Fitting an antibody to a charged site on a bacterial nuclease

The site on this bacterial nuclease posed a problem of mixed charge. Acidic side chains and arginines shared one surface with proline and aromatic rings, so a binder had to offer each a suitable partner in exchange for the water it displaced. Every structure and effect described here came from computer prediction of the interface, not from measurement.

Target sequence: MSGRLLVLAAAATLGYAAPAHADPCEGTLPTRAGVQFSGIVRYVGDGDGLCVGRTADPNEWIEVRLADFNAPELHTPGGPAAKAALERLALQREVICASEHGHGGRVRSFDRVIARCRISGASLGDLLRQAGVAEGGN

Starting antibody Fv: VH: QVQLVQSGAEVKKPGASVKVSCKASGYTFTDYYMNWMRQAPGQGLEWMGWIDPDIGETKYADKFQGRVTFTLDTSISTAYMELSRLRSDDTAVYYCARSKRRRSAFEYWGQGTLVTVSS VL: DVVMTQSPLSLPVTLGQPASISCRSSQSLDVPFTPPRVHWYLQKPGQSPQLLIYKASNRFSGVPDRFSGSGSGTDFTLKISRVEAEDVGVYYCMQSTHTPFTFGQGTKLEIK

Here is the predicted structure of the unmutated complex.
């Protein structure tokens, strides 16, 4: 992916919002789509943000923005419930993730890799919807 | 063998703009954040902001918002910092520095670029 | 903005003796599961800064083991077990938990 990347975009409804929180996850992020990685969900920041790591060392935890679910922002009404739902579904469980191109064609946004993550073959996005978690940026 | 090589010293008048370049080598340019700092003569360090070369996202310190612009030329692994409407208190050495993530330490620094603003 | 306050600002040390530099933040920098994002840099005379310690206590690649860092909450310390002539310069702490990232005022280490 060579070439000039000159982006003056504000965070908009067509893109991903920056996470409001500081998180412990320092792992090197995949930079290409289709990269598979796996590990234990070590941290959940909000309803579509989590960290995956094979060890207990946060320096190895990969910060993921779920490709297939758009949770309410953490500091809005529904945000805490979405976070809690993702925690119940995934925290301390093994996932297999694959990076994807997100909105705007990029594999990452705001220091998170855009990825689809699965528990026992089912995507976390689908599981969240099945659990009745509402989607939306508000 | 990570290297960040900055453009040469500049002398500017108040009200002008300056554009400092930072050419990276020894690593994959788009894998790391680029940060900009400055240091006025005899003073401490001040963070100006960062740019993510992979996607062009930026964060500017509030003090510089509206006067500073970070840009890139990824084909030559080069970051740029442009500061407009220069004042005499913008006289400083300007540094670029690489970080692993947006909140990480600054691992490698450029050699610095002296910008002098005088009437 | 988070204020980082260093002490002392001037630190004369006898060659071969230990040195200690304090950095205090205006608010807690604790983050769950990870050490605080407080980093230490050395700026030798006429040079750009170089990273010594990241996330409170981790030595950067190539940094001698006589340098160590510690701290949590609001109080952070850089120690040099035996000062060498090449250690002369200005030491800066920096926090990167909250934007804007902020540096301490610097501590000038000199051989007396």
């Amino acid at each position: 992916m060579s070439g000039r990347l000159l982006v003056l975009a504000a965070a908009a409804t067509l893109g991903y919002a920056a996470p409001a929180h500081a998180d412990p996850c320092e792992g090197t992020l995949p930079t290409r789509a289709g990269v598979q990685f796996s590990g234990i969900v070590r941290y959940v920041g909000d309803g579509d943000g989590l960290c995956v790591g094979r060890t207990a060392d946060p320096n190895e935890w990969i910060e993921v923005r779920l490709a297939d679910f758009n949770a309410p922002e953490l500091h809005t009404p529904g945000g805490p419930a979405a976070k809690a739902a993702l925690e119940r579904l995934a925290l301390q469980r093994e996932v297999i993730c694959a990076s994807e191109h997100g909105h705007g064609g990029r594999v990452r946004s705001f220091d998170r890799v855009i990825a689809r993550c699965r528990i026992s073959g089912a995507s976390l996005g689908d599981l969240l919807r099945q659990a009745g978690v509402a989607e939306g940026g508000n | 063998q990570v290297q960040l090589v900055q453009s040469g010293a500049e002398v500017k008048k108040p009200g002008a703009s300056v554009k400092v370049s930072c050419k990276a080598s020894g690593y994959t340019f788009t894998d790391y954040y680029m940060n900009w700092m400055r240091q006025a003569p005899g003073q401490g360090l001040e963070w100006m902001g960062w740019i993510d070369p992979d996607i062009g996202e930026t964060k500017y310190a509030d003090k510089f918002q509206g006067r500073v612009t970070f840009t890139l030329d990824t084909s030559i692994s080069t970051a740029y910092m442009e500061l407009s409407r220069l004042r005499s208190d913008d006289t400083a050495v300007y540094y670029c520095a690489r970080s692993k993530r947006r909140r990480s330490a600054f691992e490698y620094w450029g050699q610095g670029t002296l910008v002098t603003v005088s009437s | 903005d988070v204020v980082m306050t260093q002490s002392p600002l001037s630190l004369p040390v006898t060659l071969g003796q230990p040195a200690s530099i304090s950095c205090r933040s205006s608010q807690s920098l604790d983050v769950p599961f990870t050490p605080p994002r407080v980093h230490w840099y050395l700026q030798k005379p006429g040079q750009s800064p170089q990273l010594l310690i990241y996330k409170a206590s981790n030595r950067f690649s190539g940094v001698p083991d006589r340098f160590s860092g510690s701290g949590s909450g609001t109080d952070f310390t850089l120690k040099i077990s035996r000062v060498e002539a090449e250690d002369v310069g200005v030491y800066y702490c920096m926090q990167s938990t909250h934007t804007p990232f902020t540096f301490g005022q610097g501590t000038k280490l000199e051989i007396k």

Residues were numbered sequentially along each chain. In the starting model, heavy-chain Arg101 and Arg102 in CDR-H3 met target Asp111, while CDR-H2 faced target Arg106 through Phe110. CDR-L1 lay around target Pro24. Each candidate was made from the best design so far, called the parent, and compared with it.

The first candidate, heavy-chain I55S and R101G with light-chain V31G, was predicted to be strongly affinity-lowering. In the parent, heavy-chain Ile55 rested on target Arg106, heavy-chain Arg101 paired with target Glu63 and Asp111, and light-chain Val31 covered target Asp23 and Pro24. With all three shortened, the antibody could not be placed reliably, and their separate effects were hidden.

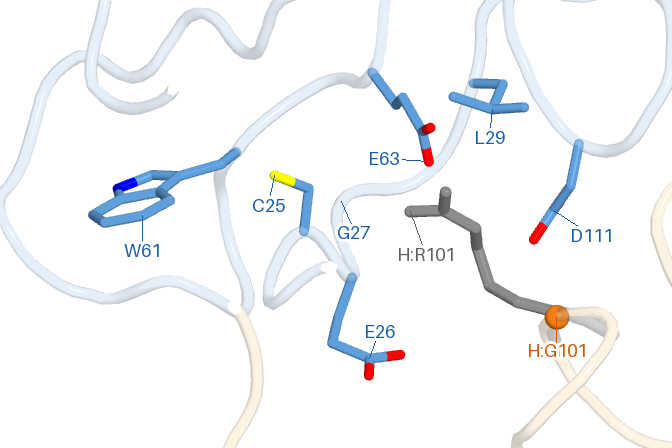
Heavy-chain R101G is overlaid on the parent's pose near target Glu63 and Asp111, with the old side chain gray, the new orange and target residues blue. In every panel, a dashed line is a polar contact in that particular model; a bond that most other predictions lack is treated as absent in the text.

Adopting heavy-chain I55T with light-chain P32R and F33M would have left the parent the better predicted binder. Heavy-chain Thr55 kept contact with target Arg106, and light-chain Arg32, like the proline, only grazed target Pro24. Light-chain Met33 retained the phenylalanine's contacts with target Pro24 and Trp61 but missed Tyr43. Lost aromatic packing was a plausible cause, though not an isolated one.

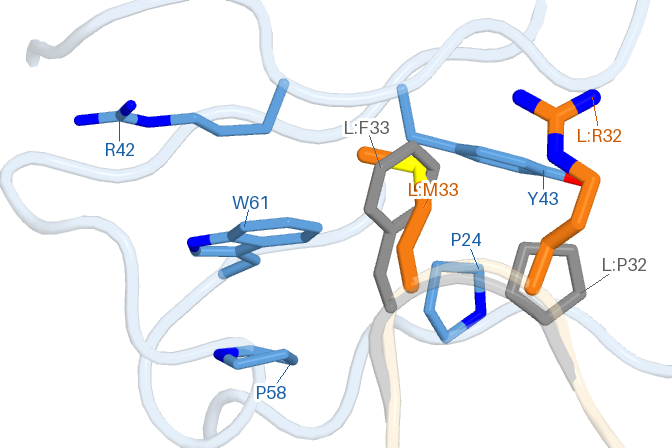
Light-chain F33M and P32R are shown with target Pro24, Tyr43 and Trp61.

With heavy-chain R101G alone, the modelled association deteriorated sharply. Besides its salt bridges, the arginine had hydrogen-bonded to the backbone of target Cys25, Gly27 and Asp111. Glycine could replace neither the charge nor these hydrogen-bond donors, and no dependable pose emerged. This substitution was therefore enough to cause a loss like the first candidate's.

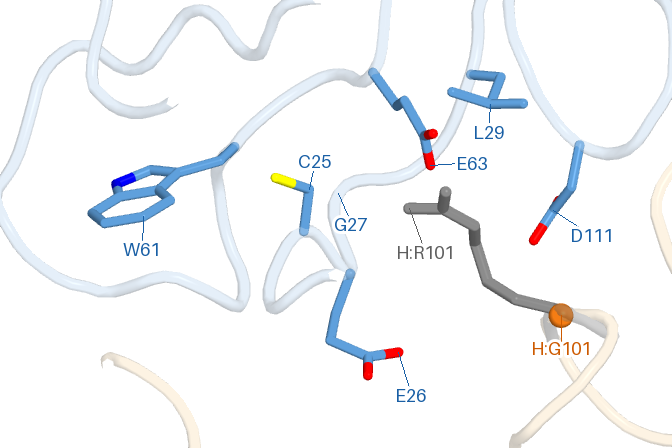
Heavy-chain R101G is overlaid on the parent's pose among target Cys25, Gly27, Glu63 and Asp111.

Against the parent, heavy-chain E57T was computed to be worse. The glutamate had hydrogen-bonded to target Ser109 and the backbone of target Phe110, and leaned against that phenylalanine. Threonine made no lasting contact, probably because it was too short to reach.

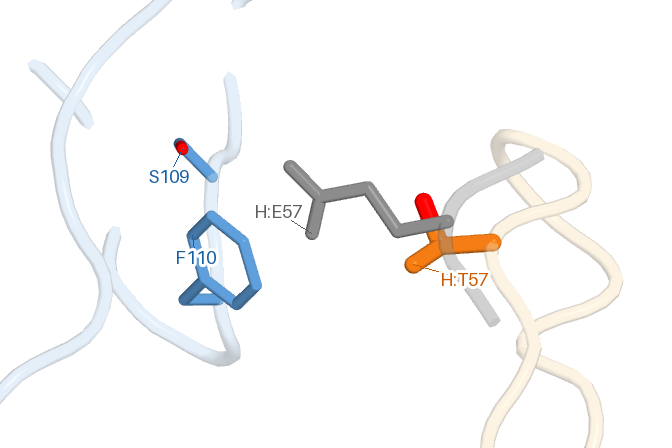
Heavy-chain E57T is shown beside target Ser109 and Phe110.

The model estimated that heavy-chain I55Q left binding about unchanged. Glutamine touched target Arg108 as well as the original partner, Arg106, and in a shifted pose heavy-chain Glu57 formed a salt bridge with target Arg106. The added contacts brought no evident advantage, and the parent was kept.

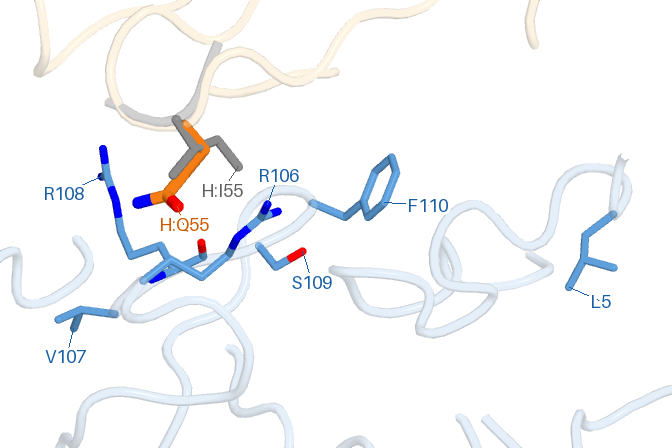
Heavy-chain I55Q is shown with target Arg106 and Arg108.

Relative to the parent, heavy-chain T30S and R102T with light-chain P32S seemed to leave predicted complex formation unaffected. Both serines remained at the fringe of the interface. Heavy-chain Thr102 gave up the salt bridge to target Asp111 and a bond to the target Phe110 backbone, but held Asp111 through backbone and side-chain hydrogen bonds. New links from heavy-chain Tyr33 to target Asp111 and heavy-chain Glu57 to target Arg106 may have compensated. Nothing was carried forward.

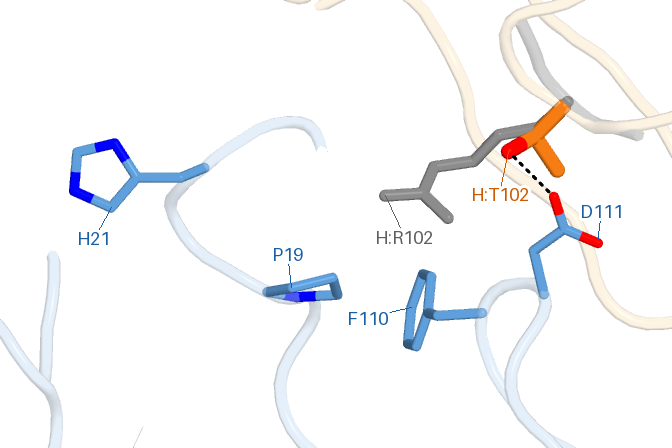
Heavy-chain R102T is shown with target Phe110 and Asp111.

Light-chain V31Y was predicted to lower affinity greatly. Valine had fitted against target Asp23 and Pro24, whereas the tyrosine candidate had no trustworthy placement. The large ring may have been more than this spot could hold.

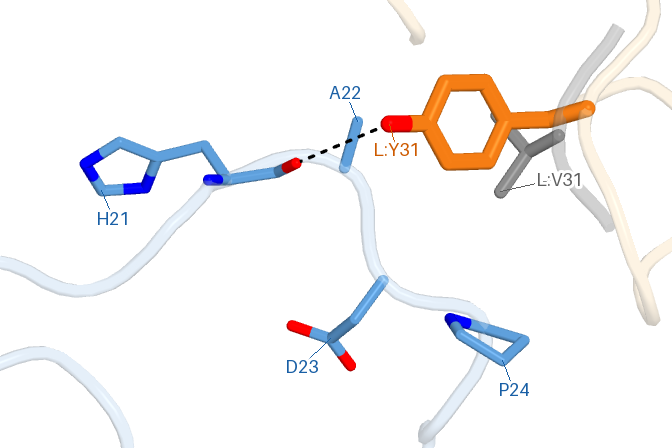
Light-chain V31Y is shown near target Asp23 and Pro24.

With light-chain V31I in place, the parent was outperformed as a predicted binder. Isoleucine preserved valine's branched, nonpolar character, yet it only brushed target Ala22 and Asp23 in place of the earlier packing, so the contacts did not explain the gain. This candidate became the parent.

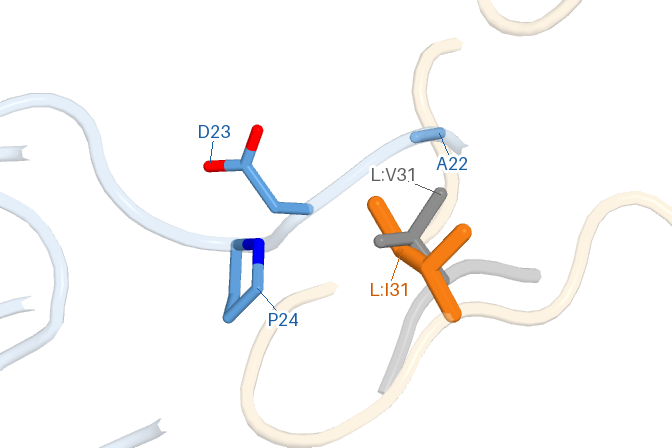
Light-chain V31I is shown with target Ala22, Asp23 and Pro24.

With heavy-chain G56I and light-chain P32F and R37M, the modelled association weakened severely. The glycine and proline had made little or no contact, but light-chain Arg37 had bonded to the target Asp23 backbone and paired with target Glu26. No reliable pose remained. Losing that charge could have been responsible, as could replacing glycine and proline, which often set the shape of a loop.

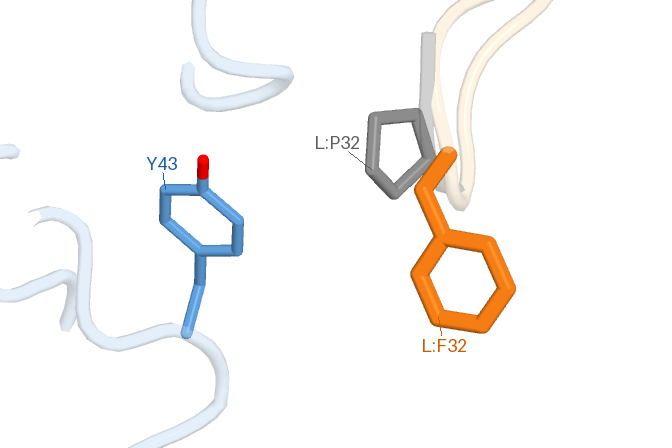
Light-chain P32F is overlaid on the parent's pose near target Tyr43.

Heavy-chain I55R, E57K and R102A together were computed to be far worse than the parent. The original residues had engaged target Arg106 and Arg108 through Asp111, and the new complex was too uncertain to read. Two added positive charges near the target arginines probably caused repulsion, while alanine could offer target Asp111 no polar side chain.

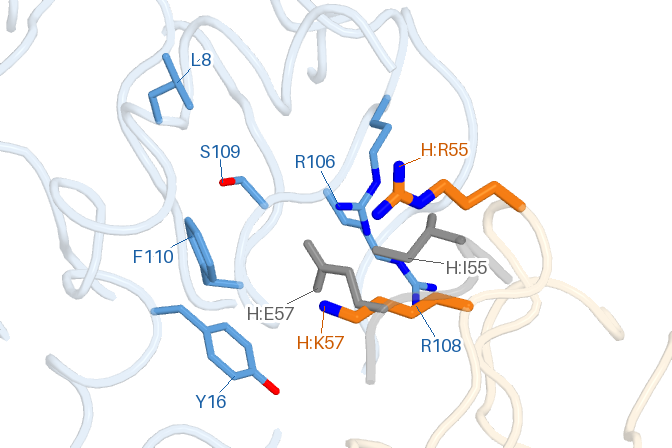
Heavy-chain I55R and E57K are shown with target Arg106, Arg108, Ser109 and Phe110.

The model estimated that light-chain R37Y diminished binding. Tyrosine still bonded to the target Asp23 backbone, but replaced the salt bridge to target Glu26 with a hydrogen bond and packing. Light-chain Lys55 also lost its bond to target Asn59. This acidic edge apparently preferred a charged partner to a neutral donor.

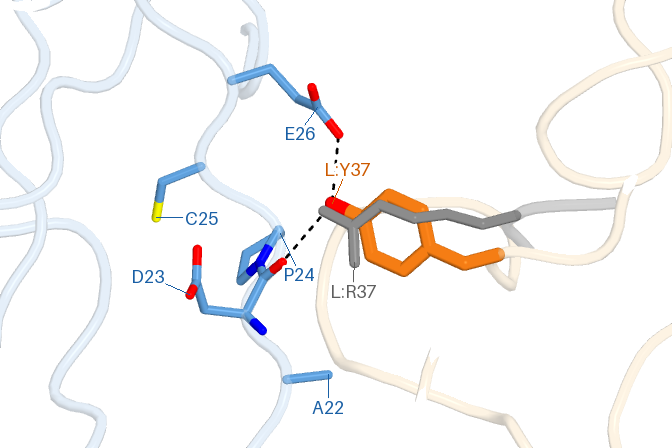
Light-chain R37Y is shown with target Asp23 and Glu26.

Relative to the parent, heavy-chain W50I with light-chain R37Y and K55Y was predicted to disfavor complex formation strongly. Heavy-chain Trp50 had only skimmed target Phe110, whereas light-chain Arg37 and Lys55 had both formed salt bridges with target Glu26. The candidate found no convincing pose. Removing both charges was a likely contributor, although the tryptophan may also have supported the antibody's own structure.

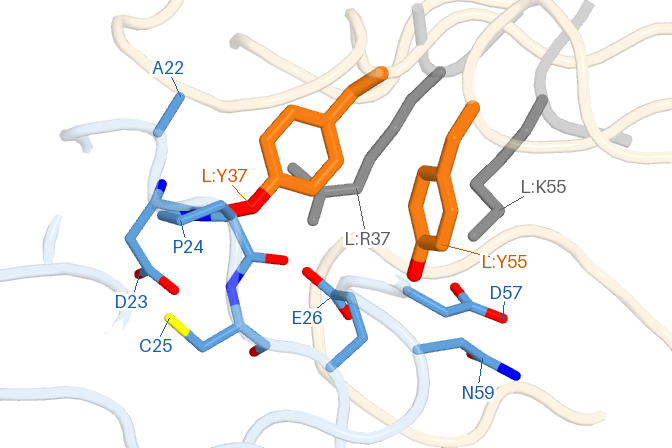
Light-chain R37Y and K55Y are shown near target Asp23, Glu26 and Asn59.

The candidate carrying heavy-chain W50V and I55E with light-chain I31M was predicted to be strongly affinity-lowering. Heavy-chain Val50 lost the faint touch on target Phe110, and heavy-chain Glu57 let go of target Ser109. Yet heavy-chain Glu55 gained a salt bridge to target Arg106, and light-chain Met31 sat more firmly on target Ala22 and Asp23. These mixed changes did not readily explain so large a loss.

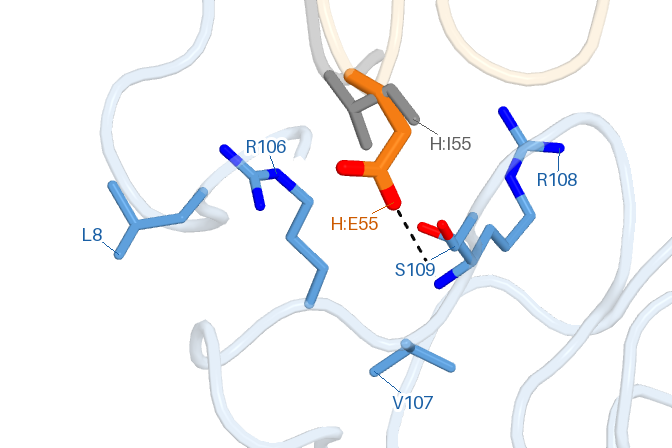
Heavy-chain I55E is shown with target Arg106, Arg108 and Ser109.

Once heavy-chain Y33K and I55T and light-chain P35K were introduced, the parent was surpassed as a predicted binder. Heavy-chain Lys33 formed a salt bridge with target Asp111, where tyrosine had simply rested. Heavy-chain Thr55 kept only its packing against target Arg106, and light-chain position 35 still made no stable contact. Salt bridges from heavy-chain Asp52 to target Arg108 and heavy-chain Arg101 to target Asp111 disappeared, and that Asp52 now lay near the like charge of target Asp111. The new ion pair may have helped, but no substitution was tested alone. All three were carried forward.

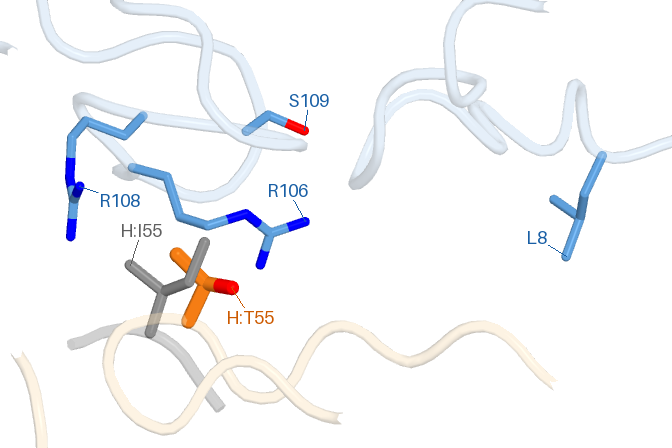
Heavy-chain I55T is shown near target Arg106 and Arg108.

With heavy-chain E57N, T58L and R102N, the modelled association deteriorated greatly. In this parent, heavy-chain Arg102 bridged target Asp23, Glu63 and Asp111, heavy-chain Glu57 held target Ser109 and Phe110, and heavy-chain Thr58 grazed that phenylalanine. The candidate could not be positioned with confidence, perhaps because short, neutral asparagines sustained neither network.

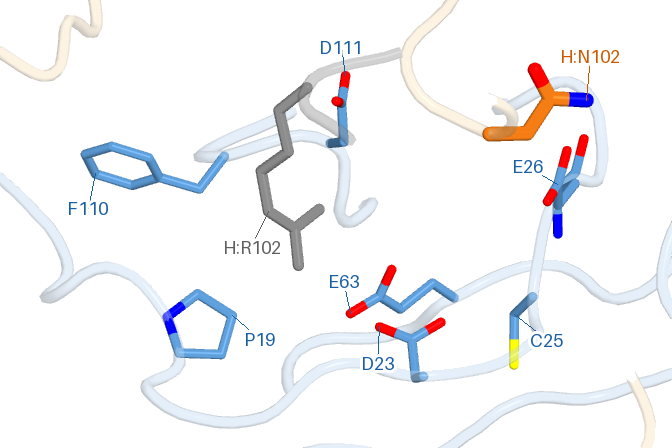
Heavy-chain R102N is overlaid on the parent's pose near target Asp23, Glu63 and Asp111.

The best design overall combined heavy-chain Y33K and I55T with light-chain V31I and P35K. It was predicted to bind far better than the start, with moderate confidence in its modelled interface.

Final sequence: VH: QVQLVQSGAEVKKPGASVKVSCKASGYTFTDYKMNWMRQAPGQGLEWMGWIDPDTGETKYADKFQGRVTFTLDTSISTAYMELSRLRSDDTAVYYCARSKRRRSAFEYWGQGTLVTVSS VL: DVVMTQSPLSLPVTLGQPASISCRSSQSLDIPFTKPRVHWYLQKPGQSPQLLIYKASNRFSGVPDRFSGSGSGTDFTLKISRVEAEDVGVYYCMQSTHTPFTFGQGTKLEIK

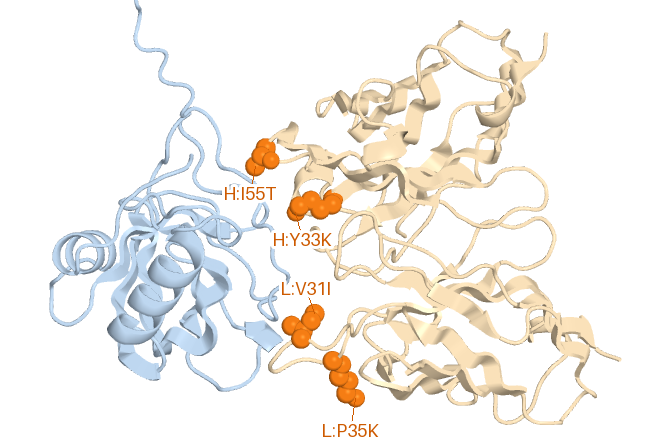
The whole final complex shows the target in pale blue and the binder in pale orange, with side chains that differ from the start as orange spheres.

The predictions favored positive side chains facing the target's acids. Heavy-chain Arg101 had the clearest support, reaching both target Glu63 and nearby backbone. Light-chain Arg37, accompanied by Lys55, suited target Glu26. Heavy-chain Lys33 and Arg102 met target Asp111 in the best design, although threonine could stand in for that arginine in one combination. Across the site, the favored design kept heavy-chain Asp54 against target Arg108 and the long heavy-chain Glu57 against target Ser109 and Phe110.

Near target Pro24, the predictions favored isoleucine at light-chain position 31 and, less certainly, phenylalanine at light-chain 33, while heavy-chain position 55 accepted several neutral side chains. They argued against tyrosine at light-chain 31 or 37, shortening heavy-chain Glu57 and stripping away heavy-chain Arg101. On the weaker evidence of combined substitutions, they also discouraged replacing heavy-chain Trp50 or placing positive charges opposite the target's arginines.